Editing an antibody Fv against an Hpt domain-containing protein

The target was an Hpt domain-containing protein from Roseinatronobacter.

Target sequence: MIAQLYEETRLDELLSLGGAELRDHFLADIQRCQAQLTQSMTFAASDQRQGLEQSRRVLHELRGISLTIGAAPLVKLCAEAEAYCDMGSLQDVIDRHADILTMCAALSDRISAHSAGLS

Starting Fv, with VH and VL each numbered sequentially: VH: QVHLVQSGAEVKEPGSSVTVSCKASGGTLRYLILSWVRQAPGQGLEWMGGILPLLAATTSAQRFQGRVTFTADESTTTVYMDLSSLRSDDTAVYYCARPDSGSGSFGSSPYGNYADSWGQGTLVTVSS VL: EIVMTQSPATLSLSSGERATLSCRASRSLGGNAAWYQQKPGQAPRLLIYDASYRATGFSARFAGSGSGTEFTLTISSLQSEDSAIYYCQQSSLFTRYTFGQGTKVEIK

Co-folded model of the target and the binder:
């Protein structure tokens, strides 16, 4: 597990703001973005320009989520991949796709366990 | 780049209410906290509160609790601040502000809670 | 609750001098501090974030430093356009901002 996938103090503040329901919405939206990114990257094999446009929109959404929960490594990867989408550089987005998915999965596991302490 | 455009100046009677709007162009509102900061004439910056549009989760500074309400309309990318029971010391310029998810270079670490996009400000004058 | 205390309240210097602005936090922020520049009639502009990173559009004459409870903004060669009020801000707490009271920088 990457040691600091998100800021624990940031998540604590979010829980004080909107409770576990807010955390669960972030989790669901991260998982949706993972699925959507995989779908749009697969579509890029058939239609590169439209696949990259769809991927850029998903990456932009994921970057916004990552910024708010303090997931800096994911913010950086999404920003890079988003910029490569804008440049039409499909291979550079492909090269980062697996790392983005891996970070999303690890982040989801950490976030879902964050408030799973003593019941 | 996100631009925050606020509603126009208002002159209000004591005891009335005001609504200031803040429209974000060029981005989604849902996941980023939009904050409200006011500045009375000749005074410093005073944080009032903010809203995370996802679930409309809000927080406010204790001195405004009971008088301020924040709402968001994601379909128009607009956030609203409602301040009630106005008094003369509520005369101020009211700013909306938020992080801009597109700001900063690669290598930057934009972890902190800070505002790099600000609205132009809305002067609210409460007549004495 | 975090209190941010700035000093001095006013800094009057000649063009070309080095300006040093101080900000103290009531508890440790790590590196989670920001500075804003505000000119008359304008909204504040983010100048420094994460204690030492300069925002786009500001000269390298502006430098932020510090960690924990003590933060410093330095302007290495003061220019007339640097006359403004500068605010420090804690960025450690996600759901709120806390500003210092401001330091006015003016050219003699």
């Amino acid at each position: 597990m990457i040691a600091q996938l998100y800021e624990e103090t940031r998540l604590d503040e979010l829980l004080s703001l909107g409770g576990a329901e807010l955390r669960d919405h972030f989790l669901a939206d991260i998982q949706r973005c993972q699925a959507q990114l995989t779908q749009s990257m697969t579509f890029a094999a058939s239609d590169q320009r439209q696949g990259l446009e769809q991927s850029r929109r998903v990456l932009h959404e994921l970057r916004g989520i990552s910024l708010t929960i303090g997931a800096a490594p994911l913010v950086k990867l999404c920003a890079e991949a988003e910029a490569y989408c804008d440049m039409g550089s499909l291979q550079d987005v492909i090269d980062r796709h697996a790392d983005i998915l891996t970070m999303c999965a690890a982040l989801s596991d950490r976030i879902s366990a964050h408030s799973a302490g003593l019941s | 780049q996100v631009h925050l455009v606020q509603s126009g100046a208002e002159v209000k009677e004591p005891g009335s209410s005001v609504t200031v709007s803040c429209k974000a162009s060029g981005g989604t509102l849902r996941y980023l906290i939009l904050s409200w900061v006011r500045q009375a004439p000749g005074q410093g910056l005073e944080w009032m509160g903010g809203i995370l549009p996802l679930l409309a989760a809000t927080t406010s500074a204790q001195r405004f609790q009971g008088r301020v309400t924040f709402t968001a309309d994601e379909s128009t990318t607009t956030v609203y601040m409602d301040l009630s029971s106005l008094r003369s010391d509520d005369t101020a310029v009211y700013y909306c502000a938020r992080p801009d998810s597109g700001s900063g270079s690669f290598g930057s670490s934009p972890y902190g809670n800070y505002a790099d996009s600000w609205g132009q400000g809305t002067l609210v004058t409460v007549s004495s | 609750e975090i209190v941010m205390t700035q000093s001095p309240a006013t800094l009057s210097l000649s063009s070309g001098e080095r300006a040093t602005l101080s900000c103290r936090a009531s508890r440790s922020l790590g590196g989670n501090a920001a500075w804003y520049q505000q000119k008359p009639g304008q909204a504040p502009r983010l100048l420094i974030y994460d204690a030492s990173y300069r925002a786009t559009g500001f000269s390298a004459r502006f430098a932020g430093s510090g960690s924990g409870t003590e933060f410093t903004l330095t302007i290495s060669s003061l220019q007339s356009e640097d006359s403004a009020i500068y605010y420090c801000q804690q960025s450690s707490l996600f759901t709120r901002y806390t500003f210092g009271q401001g330091t006015k920088v003016e050219i003699k």

All structures and binding effects below were computed, and only experiments could confirm them.

The first variant combined VH L52V in CDR-H2 with VH P99F in CDR-H3. The starting design could not be placed reliably on the target, so neither old residue had known contacts. Against that design, the pair was predicted to leave the Fv a poorer binder. The variant had no dependable pose either, so contacts offered no explanation and neither edit could be singled out. Both were dropped.

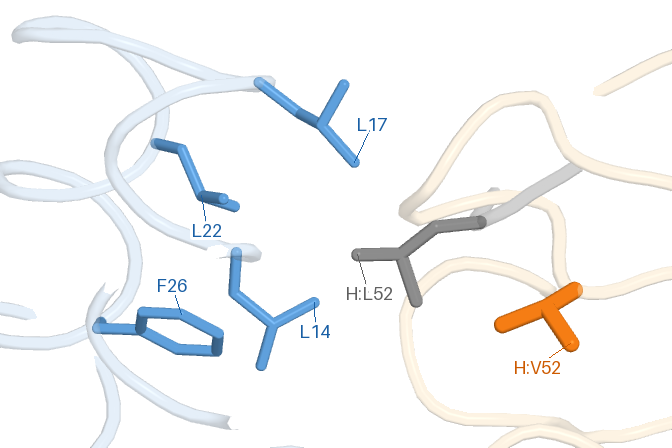
VH L52V near target L14, L17, L22 and F26, with the old side chain in gray, the new one in orange and target residues in blue. The close-ups each come from a single predicted structure, whose polar contacts are dashed; the discussion ignores those that don't recur across predictions.

VH L55G removed a side chain from CDR-H2 of the starting design, where L55 likewise had no assignable partners. In predicted binding, the advantage went to the variant. The Fv now took a credible pose, with G55 just grazing target H25. Glycine contributed little contact itself, so the gain may have come from less bulk or from a backbone freer to turn against the target. The edit was kept.

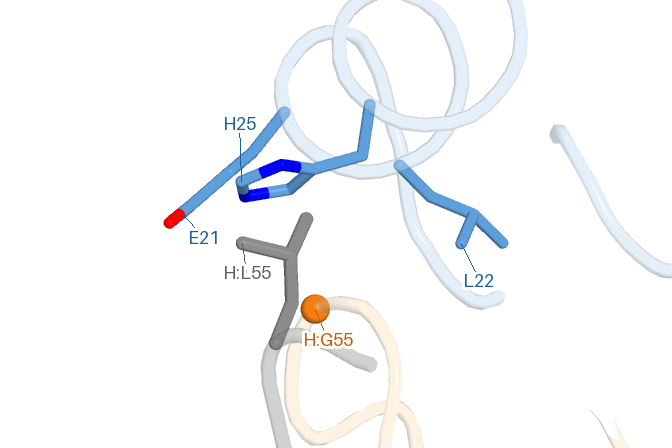
VH L55G with target E21, L22 and H25.

VL L93S changed a CDR-L3 leucine that had no consistent contact with the target. With this edit, the predicted affinity rose. S93 formed a hydrogen bond to target E13, the backbone of VL T95 bonded to the same glutamate, and VL F94 packed against target L17. VH R30 also came near target R32, a pairing of like charges. A small hydroxyl probably suited the E13 carboxylate better than a hydrocarbon did and helped seat the loop. This became the best design so far.

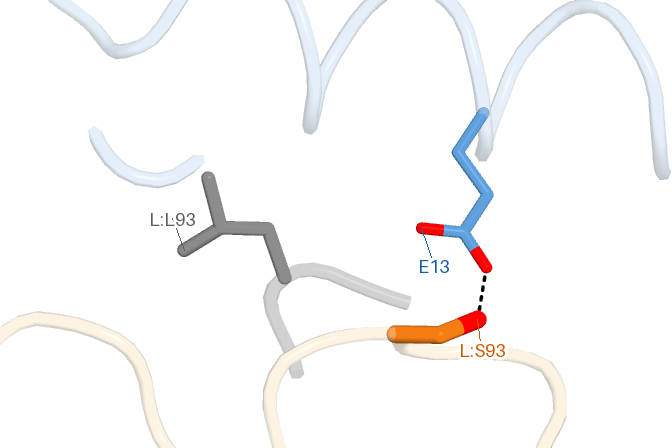
VL L93S with target E13, the old binder superimposed on the new pose.

VH G102L added a side chain in CDR-H3, where the glycine only brushed target R63. The Fv with this edit was predicted to match the best design so far. Leucine made no more than the same glancing contact, suggesting that its extra hydrophobic surface found nowhere to be buried. G102 stayed.

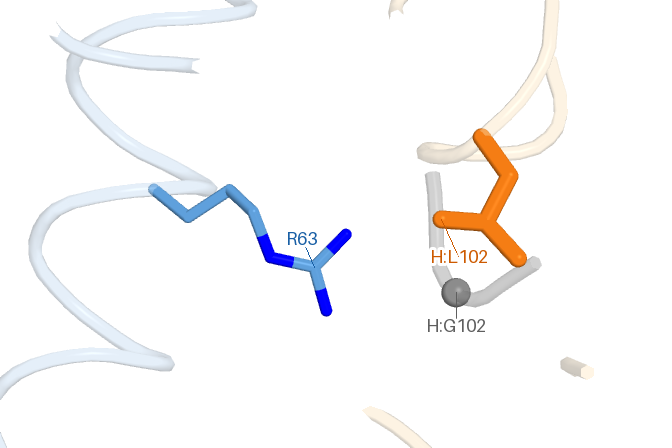
VH G102L with target R63, the old binder superimposed on the new pose.

VH Y31M replaced a CDR-H1 tyrosine that hydrogen-bonded to target D29, R32 and E61, packed against D29, E61, G64 and I65, and bonded through its backbone to T68. Against the best design so far, the edit was predicted to leave a far poorer binder. The model no longer settled on a reliable pose. Methionine is hydrophobic but has neither a flat ring nor a hydroxyl, and this site probably needed that combination to lie against the helix around G64 while reaching the charged residues. The tyrosine was retained.

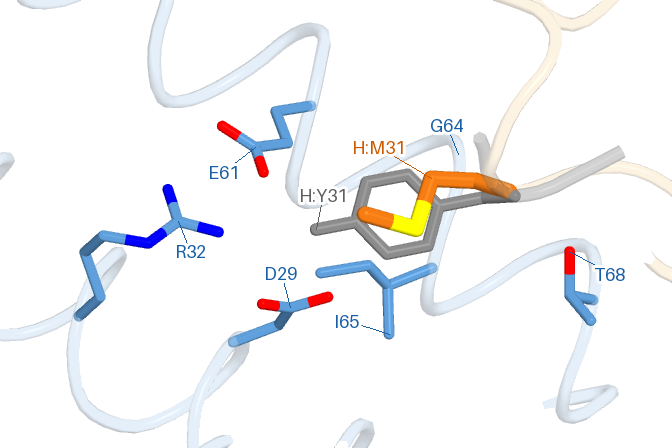
VH Y31M with target D29, R32, E61, G64, I65 and T68.

VL F94L changed a CDR-L3 residue that rested on target E13, L14 and L17 and made a backbone hydrogen bond to E13. Predicted binding came out as a tie with the best design so far. Leucine kept the backbone bond and packed against target R10, E13 and L14, while VH Y111 picked up target A72. An aromatic ring seemed dispensable here, since an aliphatic side chain covered much the same patch. The edit was not adopted.

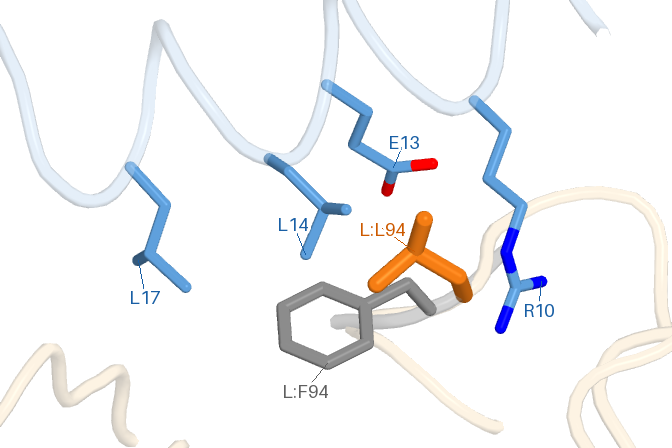
VL F94L with target R10, E13, L14 and L17.

VH T59I altered a CDR-H2 threonine that lay against target L17. The computed affinity stayed about where it was. Isoleucine also packed on L17, so either branched side chain apparently served. Elsewhere, VH R30 moved away from the like charge of target R32, but VH L52 lost its contact with target T68 and VH N113 its hydrogen bond to target R10. These shifts may have offset one another. T59 remained.

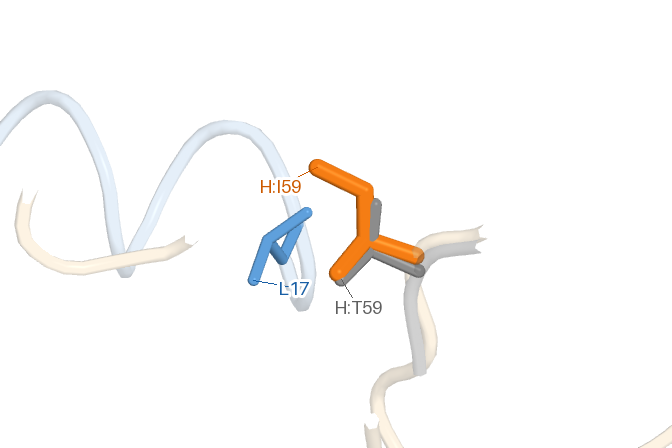
VH T59I with target L17.

VL S93Y replaced the serine that hydrogen-bonded to target E13. This variant was predicted to underperform the best design so far. Tyrosine packed against target T9 and E13, and VH F106 gained contacts with target A83 and Y84, but the hydrogen bonds to E13 from both VL 93 and the VL T95 backbone disappeared. Tyrosine has a hydroxyl too, though probably too far from the backbone to reproduce the serine's bond. Together with the earlier leucine, this pointed to a preference for a small polar residue. S93 was retained.

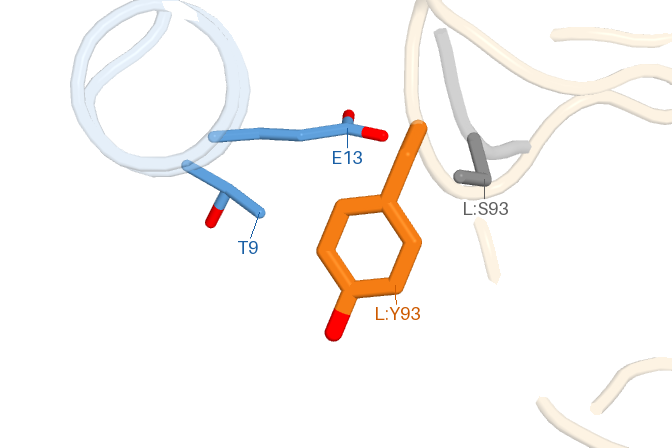
VL S93Y with target T9 and E13.

VH Y111I and VL F94V were made together. In CDR-H3, Y111 had packed against target E7 and G70, while F94 had its contacts with target E13, L14 and L17. Against the best design so far, the pair was predicted to give a better binder. I111 lay against target L67, G70 and A72, and V94 against R10, E13 and L14, keeping the backbone bond to E13. VH P110 lost target A72, and VL T95 lost its hydrogen bonds to E13. Compact aliphatic groups may have fitted these surfaces more closely than the rings, but neither edit was tested alone. Both were carried forward.

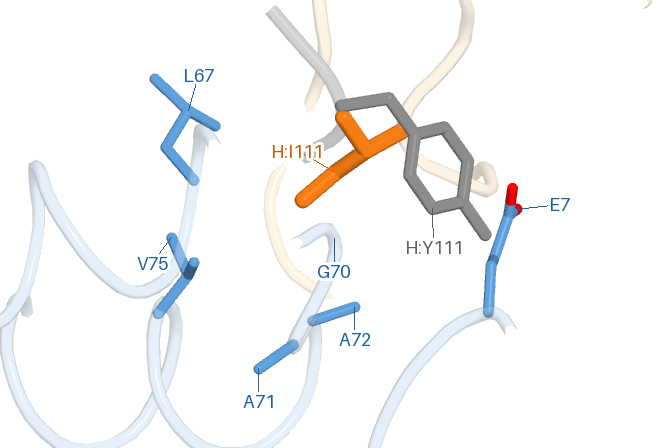
VH Y111I with target E7, L67, G70, A71, A72 and V75.

VH I33L moved the branch point of a CDR-H1 side chain that packed against target T68. In predicted binding, neither the variant nor the best design so far had the advantage. Leucine left T68 and only skimmed target L14, while the backbone of VH G112 gained a hydrogen bond to target R10. The lost packing may have been minor, or balanced by the new bond. I33 stayed.

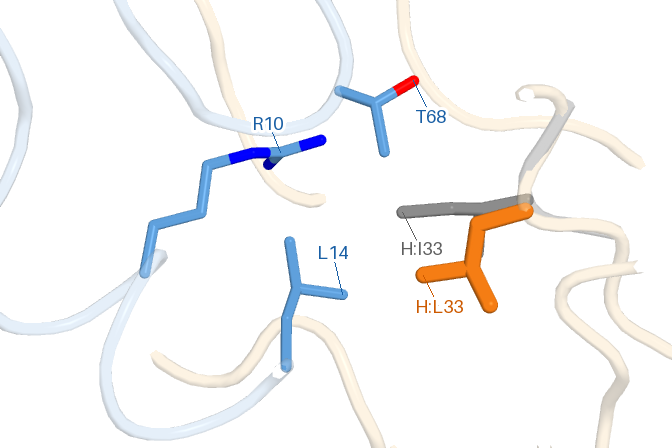
VH I33L with target R10, L14 and T68.

VH S105D put a negative charge at a CDR-H3 position that had no lasting target contact. The predicted affinity was essentially unchanged. Aspartate found no partner either, and VH I33 lost its packing against target T68. The position probably faced solvent, where either polar residue would be comfortable. The edit was set aside.

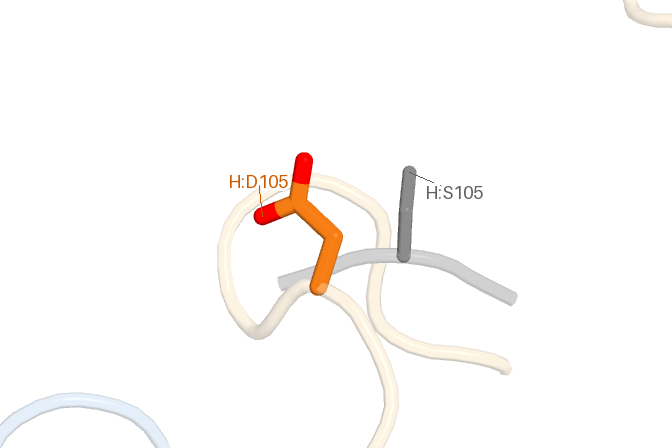
VH S105D, the old binder superimposed on the new pose, with no target residue close enough to draw.

VH D100S and VH I111L changed two CDR-H3 residues. D100 had only grazed target L67, whereas I111 packed against L67, G70 and A72. The double variant was predicted to bind about as well as the best design so far. S100 made no regular contact, and L111 kept all the partners of the isoleucine. This suggested that the patch accepted either aliphatic shape, although opposing effects of the two edits could not be excluded. Neither was kept.

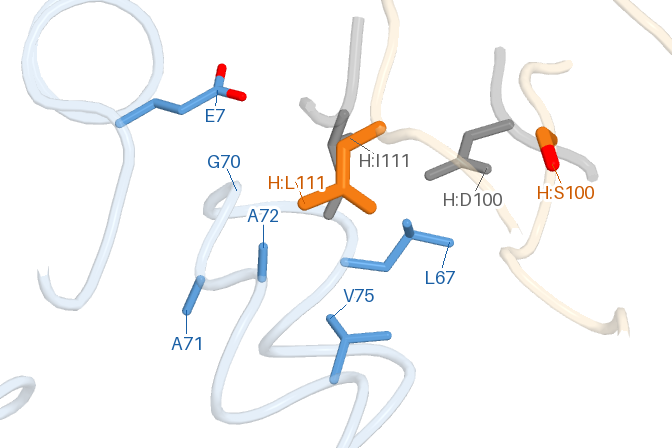
VH I111L and D100S with target E7, L67, G70, A71, A72 and V75.

VH F106Y added a hydroxyl to a CDR-H3 ring that packed against target R63, V75, K76 and A79. Against the best design so far, the edit was predicted to leave binding much the same. Tyrosine retained only A79. The backbone of VH I111 gained a hydrogen bond to target R10, while VH I33 and L52 both lost target T68. So much lost packing with so little effect was not well explained by the contacts, and hinted that this part of the loop was not a firm anchor. F106 remained.

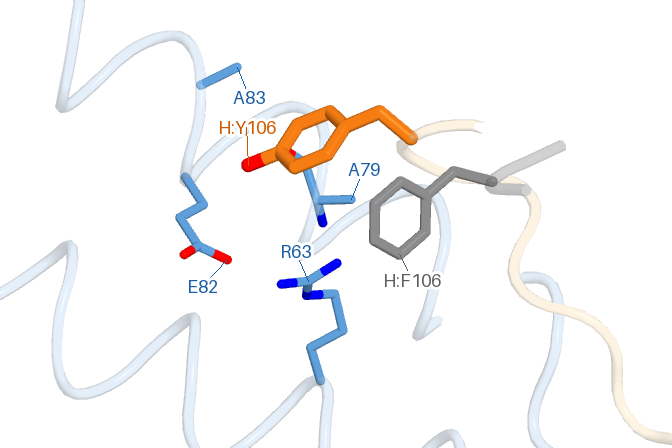
VH F106Y with target R63, A79, E82 and A83, the old binder superimposed on the new pose.

VL T95I changed a CDR-L3 threonine that by then simply rested against target L17. The predicted comparison with the best design so far was a tie. Isoleucine packed on the same leucine, and VH I111 lost its contact with target G70. As at VH 59, a more hydrophobic neighbor for L17 brought no evident benefit. The threonine stayed.

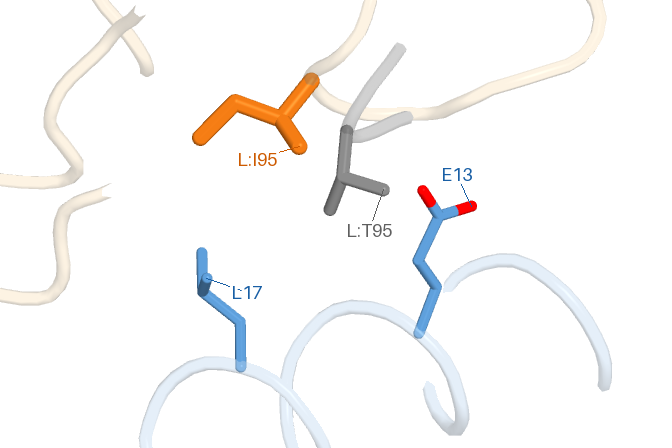
VL T95I with target E13 and L17.

VH Y31N was combined with VH L54G. Y31 hydrogen-bonded to target D29 and E61 and packed on those residues, G64 and I65, while L54 in CDR-H2 lay against target L22, H25 and F26. With both edits, the predicted affinity fell sharply. N31 kept only the packing on I65 and the backbone bond to T68, and G54 barely reached target E21 and H25. Neighbors shifted as well: VH R30, L32 and L52 gained target H25, G64 and L17, respectively, but L52 lost L22 and T68, and VH A57 lost L17. Removing two large side chains probably hollowed out the interface. Y31M had already implicated the tyrosine, whereas the cost of L54G alone remained unknown. Both edits were discarded.

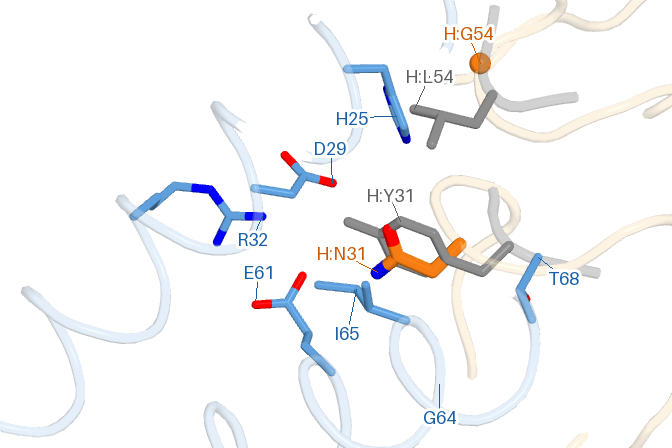
VH Y31N and L54G with target H25, D29, R32, E61, G64, I65 and T68.

VH G107P and VH I111P placed two prolines in CDR-H3. G107 had lightly touched target K76, and I111 had packed against target L67, G70 and A72. This Fv was predicted to perform on a par with the best design so far. P107 skimmed target A72, V75, K76 and A79. P111 kept L67 and made a backbone hydrogen bond to target R10, while VH P110 took up G70. The loop seemed to accommodate the stiffer residues by redistributing its contacts. Neither edit was adopted.

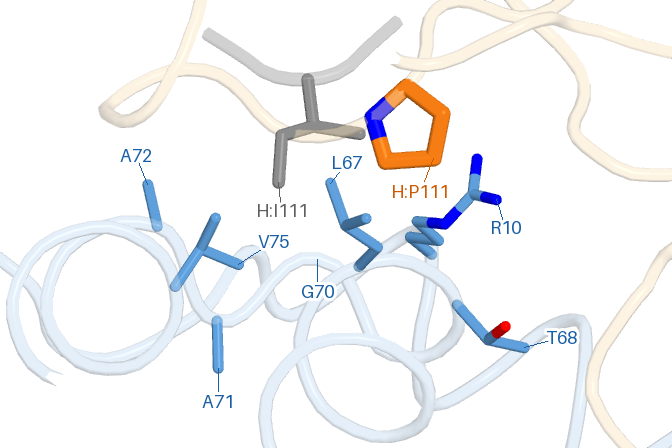
VH I111P with target R10, L67, T68, G70, A71, A72 and V75.

VH S101D introduced a carboxylate at a CDR-H3 serine with no persistent target contact. Against the best design so far, it was predicted to leave the Fv a better binder. D101 made only marginal contact with target L67, which did not explain the gain. An effect on loop shape or a longer-range attraction to target R63 was possible but unproven. The edit was kept.

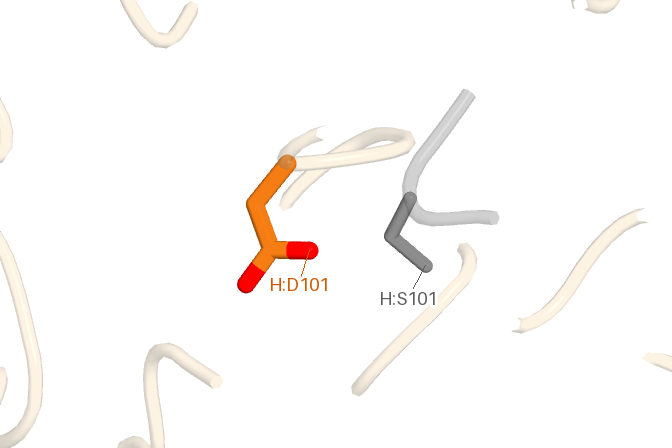
VH S101D, with no target residue close enough to draw.

That variant was the best overall. It carried VH L55G, S101D and Y111I with VL L93S and F94V, had a confidently modelled interface, and was predicted to bind far better than the starting design.

Final Fv: VH: QVHLVQSGAEVKEPGSSVTVSCKASGGTLRYLILSWVRQAPGQGLEWMGGILPLGAATTSAQRFQGRVTFTADESTTTVYMDLSSLRSDDTAVYYCARPDDGSGSFGSSPIGNYADSWGQGTLVTVSS VL: EIVMTQSPATLSLSSGERATLSCRASRSLGGNAAWYQQKPGQAPRLLIYDASYRATGFSARFAGSGSGTEFTLTISSLQSEDSAIYYCQQSSSVTRYTFGQGTKVEIK

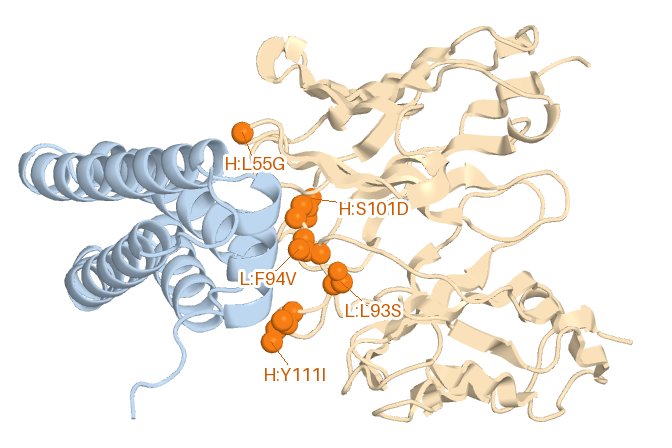
The final complex, with the target in pale blue, the binder in pale orange and side chains that differ from the start as orange spheres.

The predictions favored a binder that lay across the target's helices with VH Y31 as its anchor, the ring packed against target G64 and I65, hydrogen bonds reaching D29 and E61, and the backbone bonded to T68. Beside it, VH R30 formed a salt bridge with target D29, despite the nearby like charge of R32. Aliphatic side chains covered the adjoining surface, with VH L54 on target L22, H25 and F26, VH L52 on L22 and T68, and VH I33 on T68. Glycine was preferred to leucine at VH 55.

At target E13, the predictions favored a small hydrogen-bond donor at VL 93, followed by a hydrophobic residue at VL 94 that packed on target R10, E13 and L14 and offered its backbone to E13. Modest side chains at VH A57, VH T59 and VL T95 sufficed for target L17. CDR-H3 was more permissive. It ended with aspartate at VH 101 and isoleucine at VH 111, though its only firm contact in the final model was a backbone hydrogen bond from VH G102 to target R63. The changes to avoid were replacing VH Y31, alone or together with VH L54, and putting a bulky residue at VL 93. Extra hydrophobicity at VH 59, VH 102 or VL 95 brought no predicted gain.